Student: What is the starting design, and how does it sit on its target?

Tutor: It is a nanobody, modelled against a ribonuclease domain-containing protein from the Terrabacteria group. Structures and outcomes here are all computed, with nothing measured in an assay.

Target: MPIDEERALLDSLKHVDDGTIPNGNLSRRWAIPFRNRYGDLPSGSYREYRVAPPLGITNAGPRRIVKNIDTGEVYYTWTHYEDAGEPAFVRIR

Starting nanobody: QVQLQESGGGLVQAGGSLRLSCTTSGLTSNVDLLSWFRQAPGEEREFVGAIFLRSGITDYADSVKGRFTISRDNAKNTFYLQMNSLKTEDTAVYYCAAGSLLHLLPPRGFAYWGQGTQVTVSS

Folding the sequences together gives this model.
């Protein structure tokens, strides 16, 4: 992962930890429920948070943090949850 | 093949210190983070901390923040967990793990795990 993309992930994670909301497009649909509709993650209550896209992308992009608010487990994804045949989530906590 | 091996576990009194080592081999350029987890008997495996390899930024569980420190020695292919001010609730088997953030590799979560090393903190 490029260092600027890693730093974007960690910047969003800091907002998640601090209970703060980032400015701009990242604040839109911040801390919203994630339904886990396809069962890709273990059962639980999840919140979804935006991560800044790579340089050259003008929209919010596909990158998300997904946190289990019951356990504190944290997942990262970059694929918009579209690929039901492939794992879409990587655990980071 | 990525291989991870923990060492340095043992018996230590509360308030004491211990350093765990995780020797790595076969790390590929697609490994993005190295992590420590722990598991007490009858409990789920719990996140302890991680180091993000590109930035060198470390991340810790709240329960260990300020007491535990992760560091690396790239020349030795080893990363460490320095544990200070140990408490009886830190008693567990400690695992190192390696993961990728950009690859859809099975299994879900961290793809590579060590065998674990026991840490026992006595009062």
């Amino acid at each position: 992962m490029p260092i600027d993309e890693e730093r974007a992930l960690l910047d969003s994670l800091k907002h998640v930890d601090d209970g703060t909301i980032p400015n701009g497009n990242l604040s839109r649909r911040w801390a919203i429920p994630f339904r886990n509709r396809y069962g890709d993650l273990p059962s639980g209550s999840y919140r979804e948070y935006r991560v800044a896209p790579p340089l050259g992308i003008t929209n919010a992009g596909p990158r998300r943090i997904v946190k289990n608010i019951d356990t504190g487990e944290v997942y990262y994804t970059w694929t918009h949850y579209e690929d039901a045949g492939e794992p879409a989530f990587v655990r980071i906590r | 093949q990525v291989q991870l091996q923990e060492s340095g576990g043992g018996l230590v009194q509360a308030g004491g210190s211990l350093r765990l080592s995780c020797t790595t081999s076969g790390l590929t350029s697609n490994v993005d983070l190295l992590s420590w987890f722990r598991q007490a008997p009858g409990e789920e495996r719990e996140f302890v901390g991680a180091i993000f390899l590109r930035s060198g930024i470390t991340d810790y569980a709240d329960s260990v923040k300020g007491r535990f420190t992760i560091s690396r020695d790239n020349a030795k292919n080893t990363f460490y967990l320095q544990m200070n001010s140990l408490k009886t609730e830190d008693t567990a088997v400690y695992y190192c793990a390696a993961g990728s953030l950009l690859h859809l590799l099975p299994p879900r979560g961290f793809a590579y795990w060590g065998q674990g090393t026991q840490v026992t903190v006595s009062s």

Numbering runs sequentially along each chain, without an antibody scheme. CDR2 lies against the target's helix residues I3, E6 and L10. CDR1 and CDR3 meet the target's M1, and CDR3 also covers Y76, W78 and V90. The nanobody's F47 and D59 reach the target's R93.

Student: With that as the baseline, how does a candidate with R54H, S55I and L101M fare? R54 rests on the target's I3 and E6, S55 hydrogen-bonds to E6, and L101 touches M1, Y76 and V90.

Tutor: It ranks far lower, with no reliable pose. Isoleucine lacks serine's hydroxyl, which may matter, but the three replacements cannot be separated.

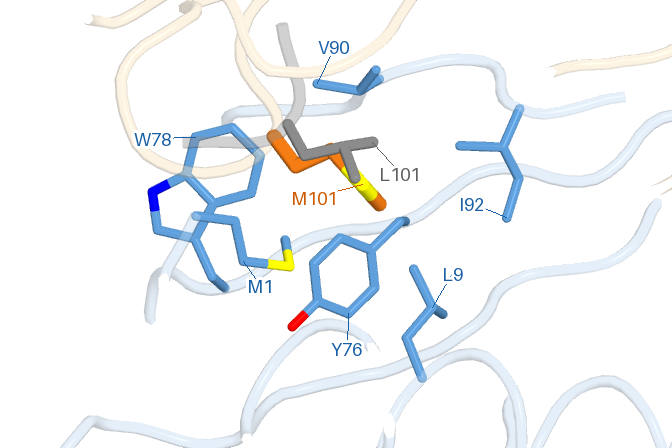
L101M near the target's M1, Y76 and V90, with the old side chain gray, the new one orange and target residues blue. Each close-up shows one of several predicted models, with close polar atoms joined by dashes; the description keeps to bonds found in a majority of the models.

Student: What about I57V and R108S? I57 in CDR2 leans on the target's L10, and R108 in CDR3 grazes P87.

Tutor: This is a better predicted binder and becomes the baseline. V57 keeps L10, while S108 has no lasting contact. The nanobody's F37 gains the target's R91, L102 gains W78, and R54 adds a backbone hydrogen bond with E6. Smaller side chains may let the surfaces settle together.

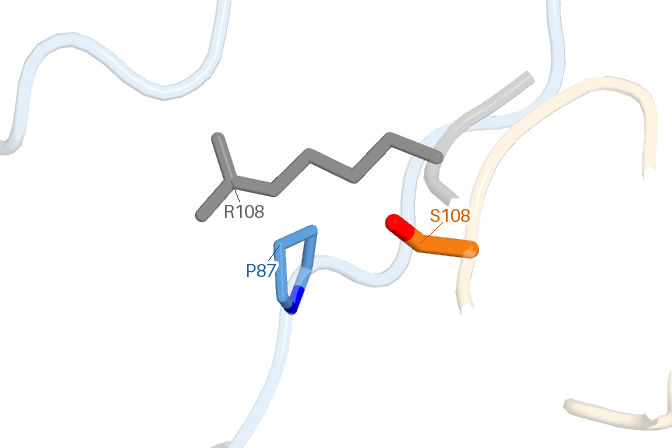
R108S beside the target's P87, with the old binder laid onto the new pose.

Student: And F52L with F110Y? F52 in CDR2 covers the target's E6 and L10, and F110 in CDR3 lies against R91.

Tutor: The pair is predicted to be strongly deleterious, leaving the placement uncertain. Leucine may cover the helix less well than a flat ring, though tyrosine could contribute too.

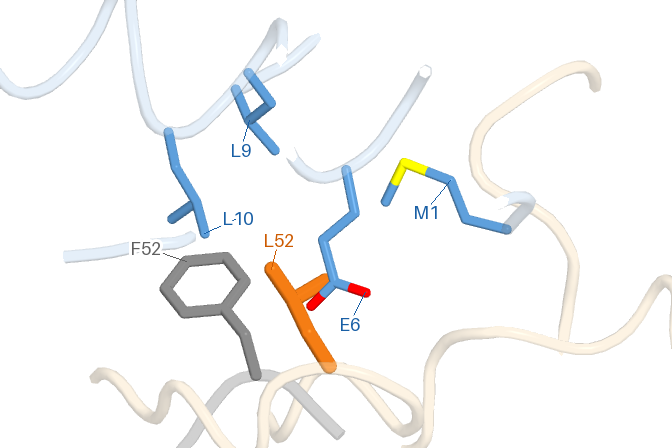
F52L near the target's E6, L9 and L10.

Student: Suppose F52L comes with L102R, changing a CDR3 leucine that touches the target's M1 and W78?

Tutor: That ranks far lower, again without a dependable pose. Suspicion falls on the shared F52L, although it never appears alone.

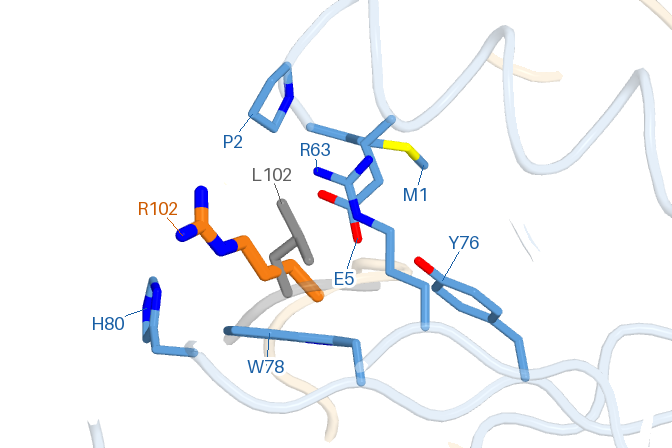
L102R near the target's M1, E5 and W78.

Student: What of V57D and L105R? V57 contacts the target's L10, while L105 in CDR3 has no stable partner.

Tutor: They make a much poorer predicted binder with no trustworthy pose. Burying aspartate's charge against a leucine is plausibly costly.

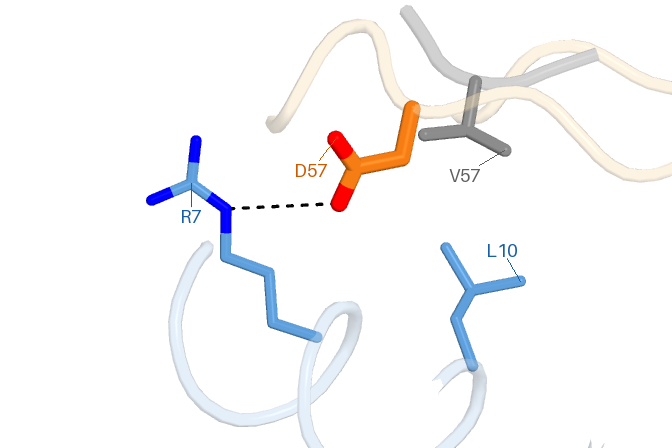
V57D beside the target's R7 and L10.

Student: How about S100E and L101E in CDR3? S100 brushes the target's W78 and V90, beside L101 on M1, Y76 and V90.

Tutor: The candidate ranks lower, and its pose shifts. E101 touches W78 and hydrogen-bonds to M1's backbone, but leaves Y76 and V90 and approaches the negative E5. E100 only skims V90, and the nanobody's L102 loses M1 and W78. This nonpolar patch seems ill suited to acids.

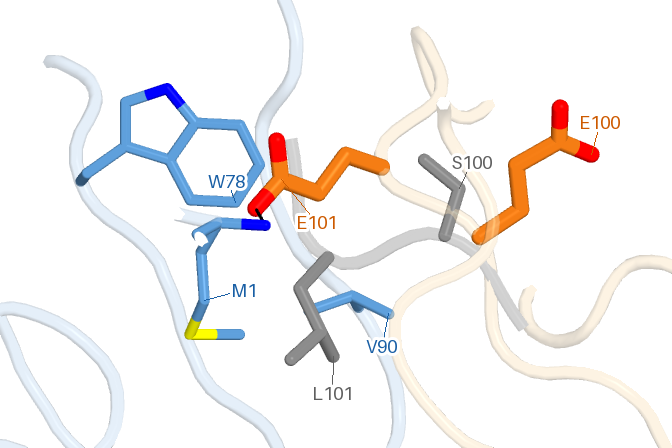
L101E and S100E near the target's M1, W78 and V90, with the old binder laid onto the new pose.

Student: And R54Q with S55R? Both original residues hydrogen-bond with the target's E6, and R54 also touches I3 and bonds to M1's backbone.

Tutor: The predicted effect is heavily deleterious. Q54 retains only the M1 bond. R55 reaches I3 and R7 but keeps just its backbone bond with E6. Lost helix contacts and repulsion from the target's R7 are likely costs.

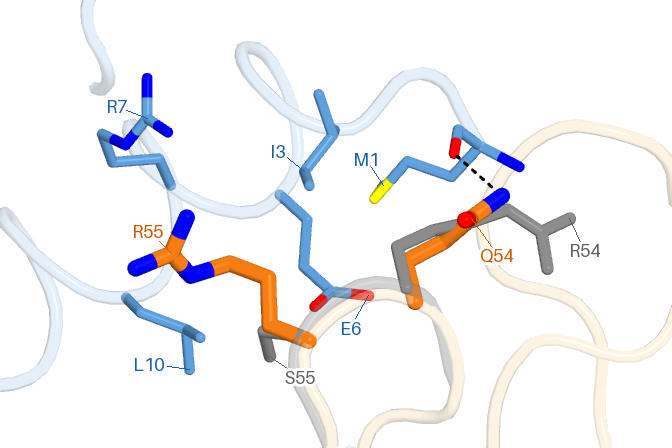
S55R and R54Q near the target's I3, E6 and R7.

Student: What happens with D59P and F110Y? D59 in CDR2 forms a salt bridge with the target's R93, and F110 rests on R91.

Tutor: The result is a poorer predicted binder in a shifted pose. Y110 adds V90 and a hydrogen bond to R91's backbone, but P59 merely touches R93, and the nanobody's R54 loses E6. The missing salt bridge may outweigh the gains.

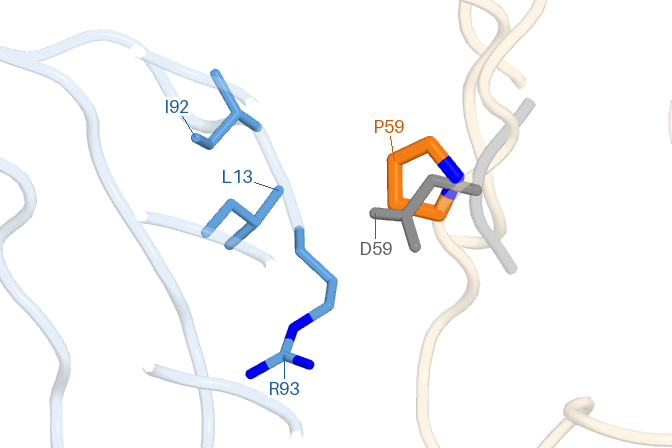
D59P near the target's I92 and R93.

Student: What about the conservative F52Y and D59E, at the ring on the target's E6 and L10 and the acid paired with R93?

Tutor: They rank lower. Those contacts survive, but E59 comes near the target's D17, and the nanobody's F110 loses R91. Charge repulsion or the added bulk could be responsible.

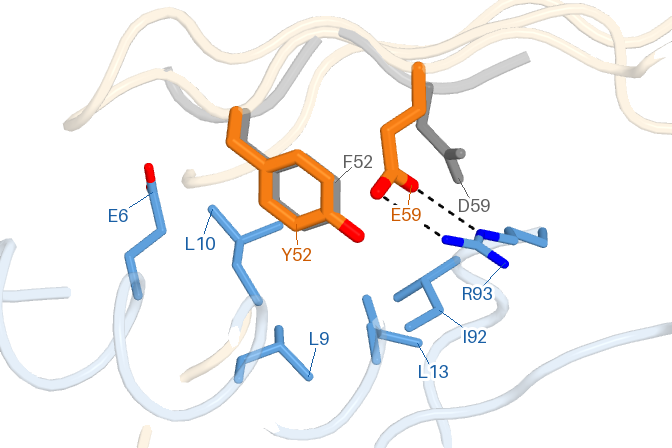
F52Y and D59E near the target's E6, L10 and R93.

Student: And S100K with L101I, where serine grazes the target's W78 and V90 and leucine sits on M1, Y76 and V90?

Tutor: This candidate falls far down the ranking. K100 hardly meets V90, while I101 keeps all three partners and adds W78. The contacts do not explain the drop.

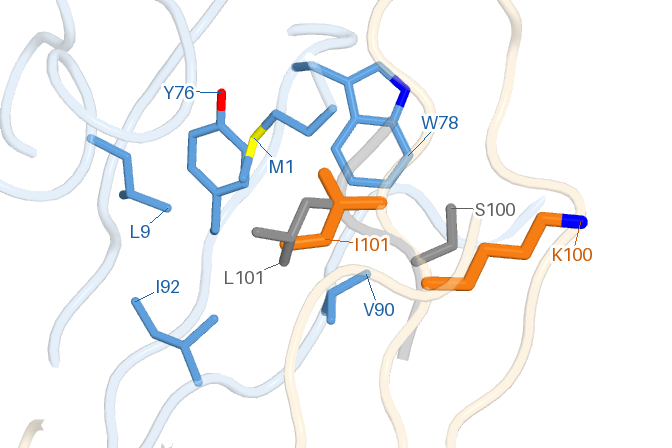
L101I and S100K near the target's M1, Y76, W78 and V90.

Student: How does V57D do with H103I? V57 lies on the target's L10, and H103 in CDR3 just brushes W78.

Tutor: It is a much poorer predicted binder. Both contacts persist, but the nanobody's R54 loses its M1 bond, L102 loses W78 and F110 loses R91. Two poor results with V57D suggest that L10 prefers a nonpolar neighbour.

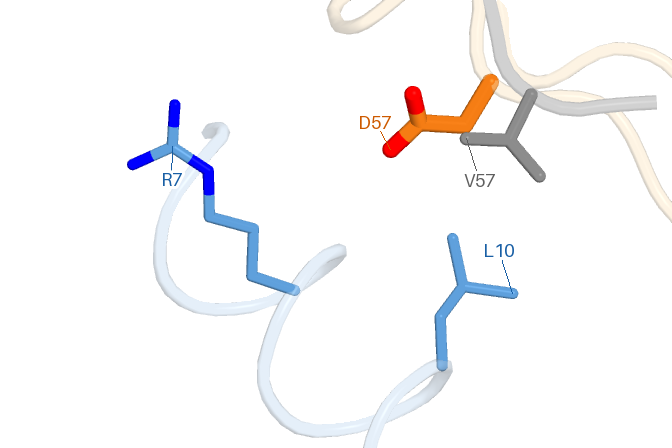
V57D next to the target's R7 and L10.

Student: What about D32R, L53E and S108L? D32 in CDR1 touches the target's M1 and bonds to its backbone, L53 skims E6, and S108 has no regular partner.

Tutor: Together they rank far lower, and no convincing pose emerges. Reversing the charge at 32 could break the M1 bond, and E53 might repel the target's E6.

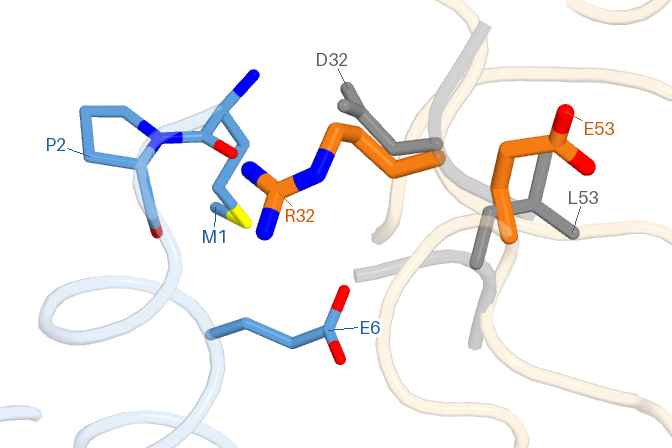
D32R and L53E near the target's M1 and E6, with the variant laid onto the earlier design's pose.

Student: And S100L with F110E? S100 lightly meets the target's W78 and V90, and F110 lies along R91.

Tutor: These are predicted to be severely deleterious, with the pose unresolved. Glutamate might seem a match for arginine, but R91 may favor a ring against it. Leucine could also crowd position 100.

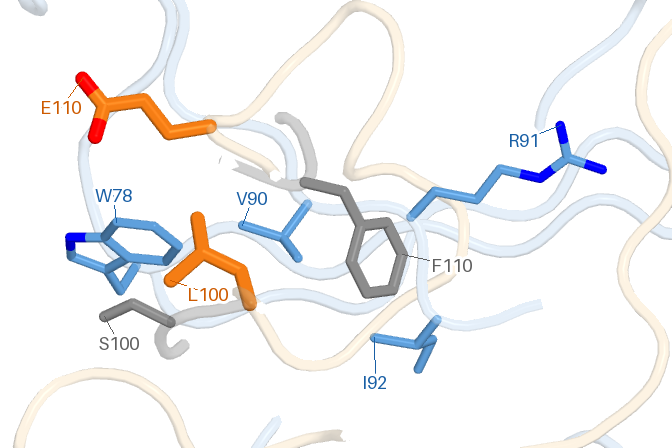
F110E and S100L near the target's W78, V90 and R91, with the variant laid onto the earlier design's pose.

Student: What if D59S joins L101I, changing the partner of the target's R93 and the leucine on M1, Y76 and V90?

Tutor: The ranking drops sharply, and the placement is unreliable. Serine cannot form the salt bridge, and isoleucine's branching near the backbone may fit poorly.

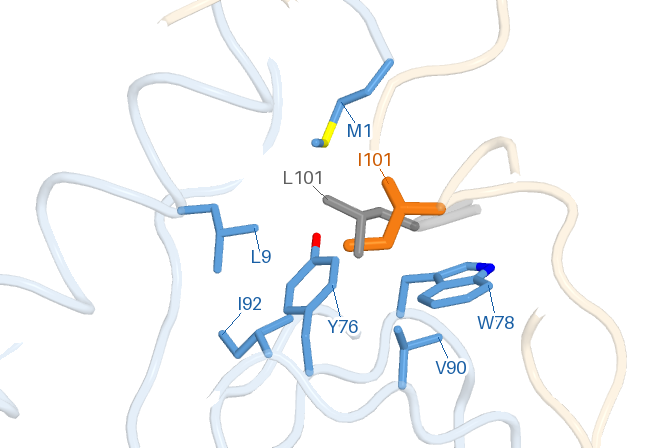
L101I near the target's M1, Y76 and V90.

Student: How about S55T, L102R and L104S? S55 hydrogen-bonds to the target's E6, L102 touches M1 and W78, and L104 in CDR3 now rests on E86.

Tutor: This ranks higher, and all three enter the baseline. T55 keeps both E6 bonds and adds packing against I3, E6 and L10, probably helped by its extra methyl group. R102 holds M1, S104 grazes W78, and the nanobody's G109 gains a backbone-to-backbone bond with F89. No single replacement can take the credit, but L102R is tolerated here, which further implicates F52L in the earlier pairing.

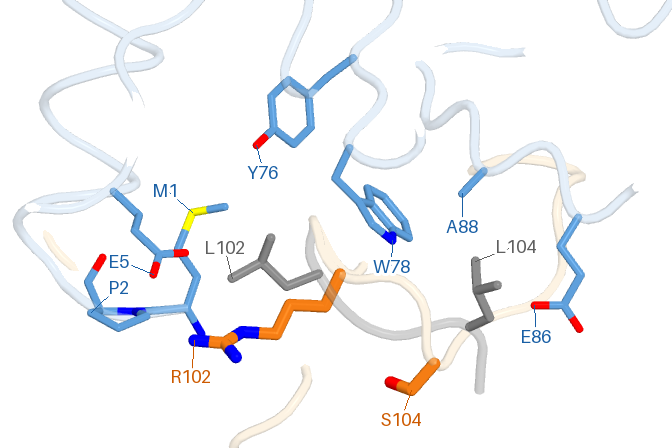
L102R and L104S near the target's M1, W78 and E86.

Student: And L33M with L101Y? L33 in CDR1 contacts the target's I92, and L101 still sits on M1, Y76 and V90.

Tutor: That gives a far poorer predicted binder. M33 keeps I92 and Y101 adds L9 and W78, but the nanobody's G109 loses its F89 bond. The larger ring may displace CDR3 despite touching more.

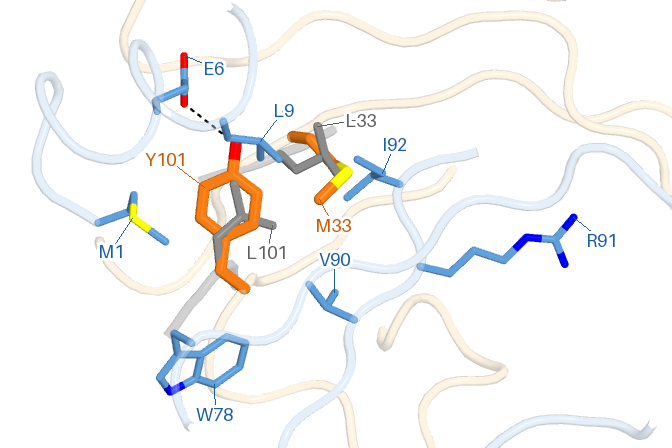
L101Y and L33M near the target's L9, W78, V90 and I92.

Student: What about G56S and S104D? G56 in CDR2 only brushes the target's E6, as S104 does W78.

Tutor: They are predicted to be about neutral, so the baseline stays. S56 still skims E6, and D104 has no persistent contact. The nanobody's R102 loses M1 and G109 loses F89, so those contacts may be dispensable.

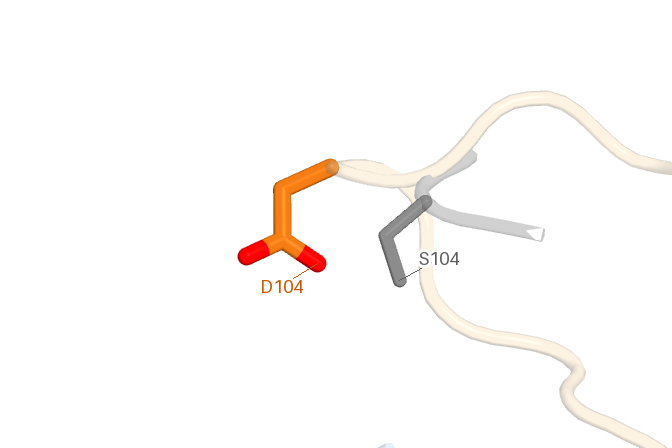
S104D, with the old binder laid onto the new pose and no target residue close enough to draw.

Student: Which design is best overall?

Tutor: The one carrying S55T, I57V, L102R, L104S and R108S. It ranks far above the start, with a confidently predicted interface.

Final nanobody: QVQLQESGGGLVQAGGSLRLSCTTSGLTSNVDLLSWFRQAPGEEREFVGAIFLRTGVTDYADSVKGRFTISRDNAKNTFYLQMNSLKTEDTAVYYCAAGSLRHSLPPSGFAYWGQGTQVTVSS

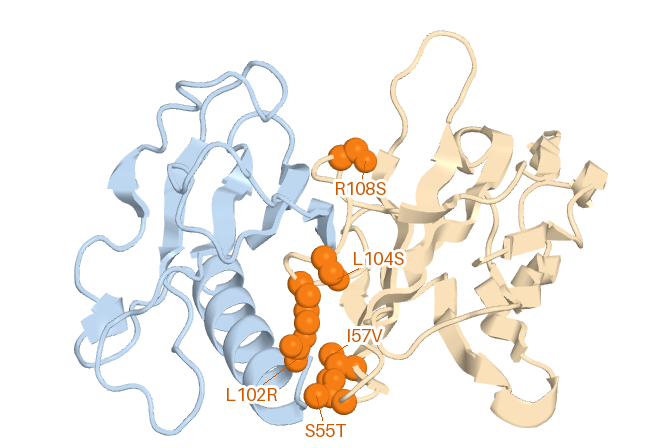
The final complex, with the target pale blue, the binder pale orange and side chains that differ from the start as orange spheres.

Student: So what does this target want from a binder?

Tutor: Replacements come in groups, so these preferences are inferences. Along the target's I3, E6 and L10, the predictions favor F52's ring, R54's long side chain, a small hydroxyl-bearing residue at 55 and a compact nonpolar one at 57. At the target's M1, Y76 and V90 they favor leucine at 101, with D32 bonding to M1's backbone. The target's R91 suits the rings of F37 and F110, and R93 suits F47 and the short acid D59. Positions 56 and 104 appear more forgiving.

The predictions disfavor acids on the nonpolar patches, positive charge beside the target's R7, larger residues at 100 and loss of the R93 salt bridge. They reward fit, and extra contacts alone are not enough.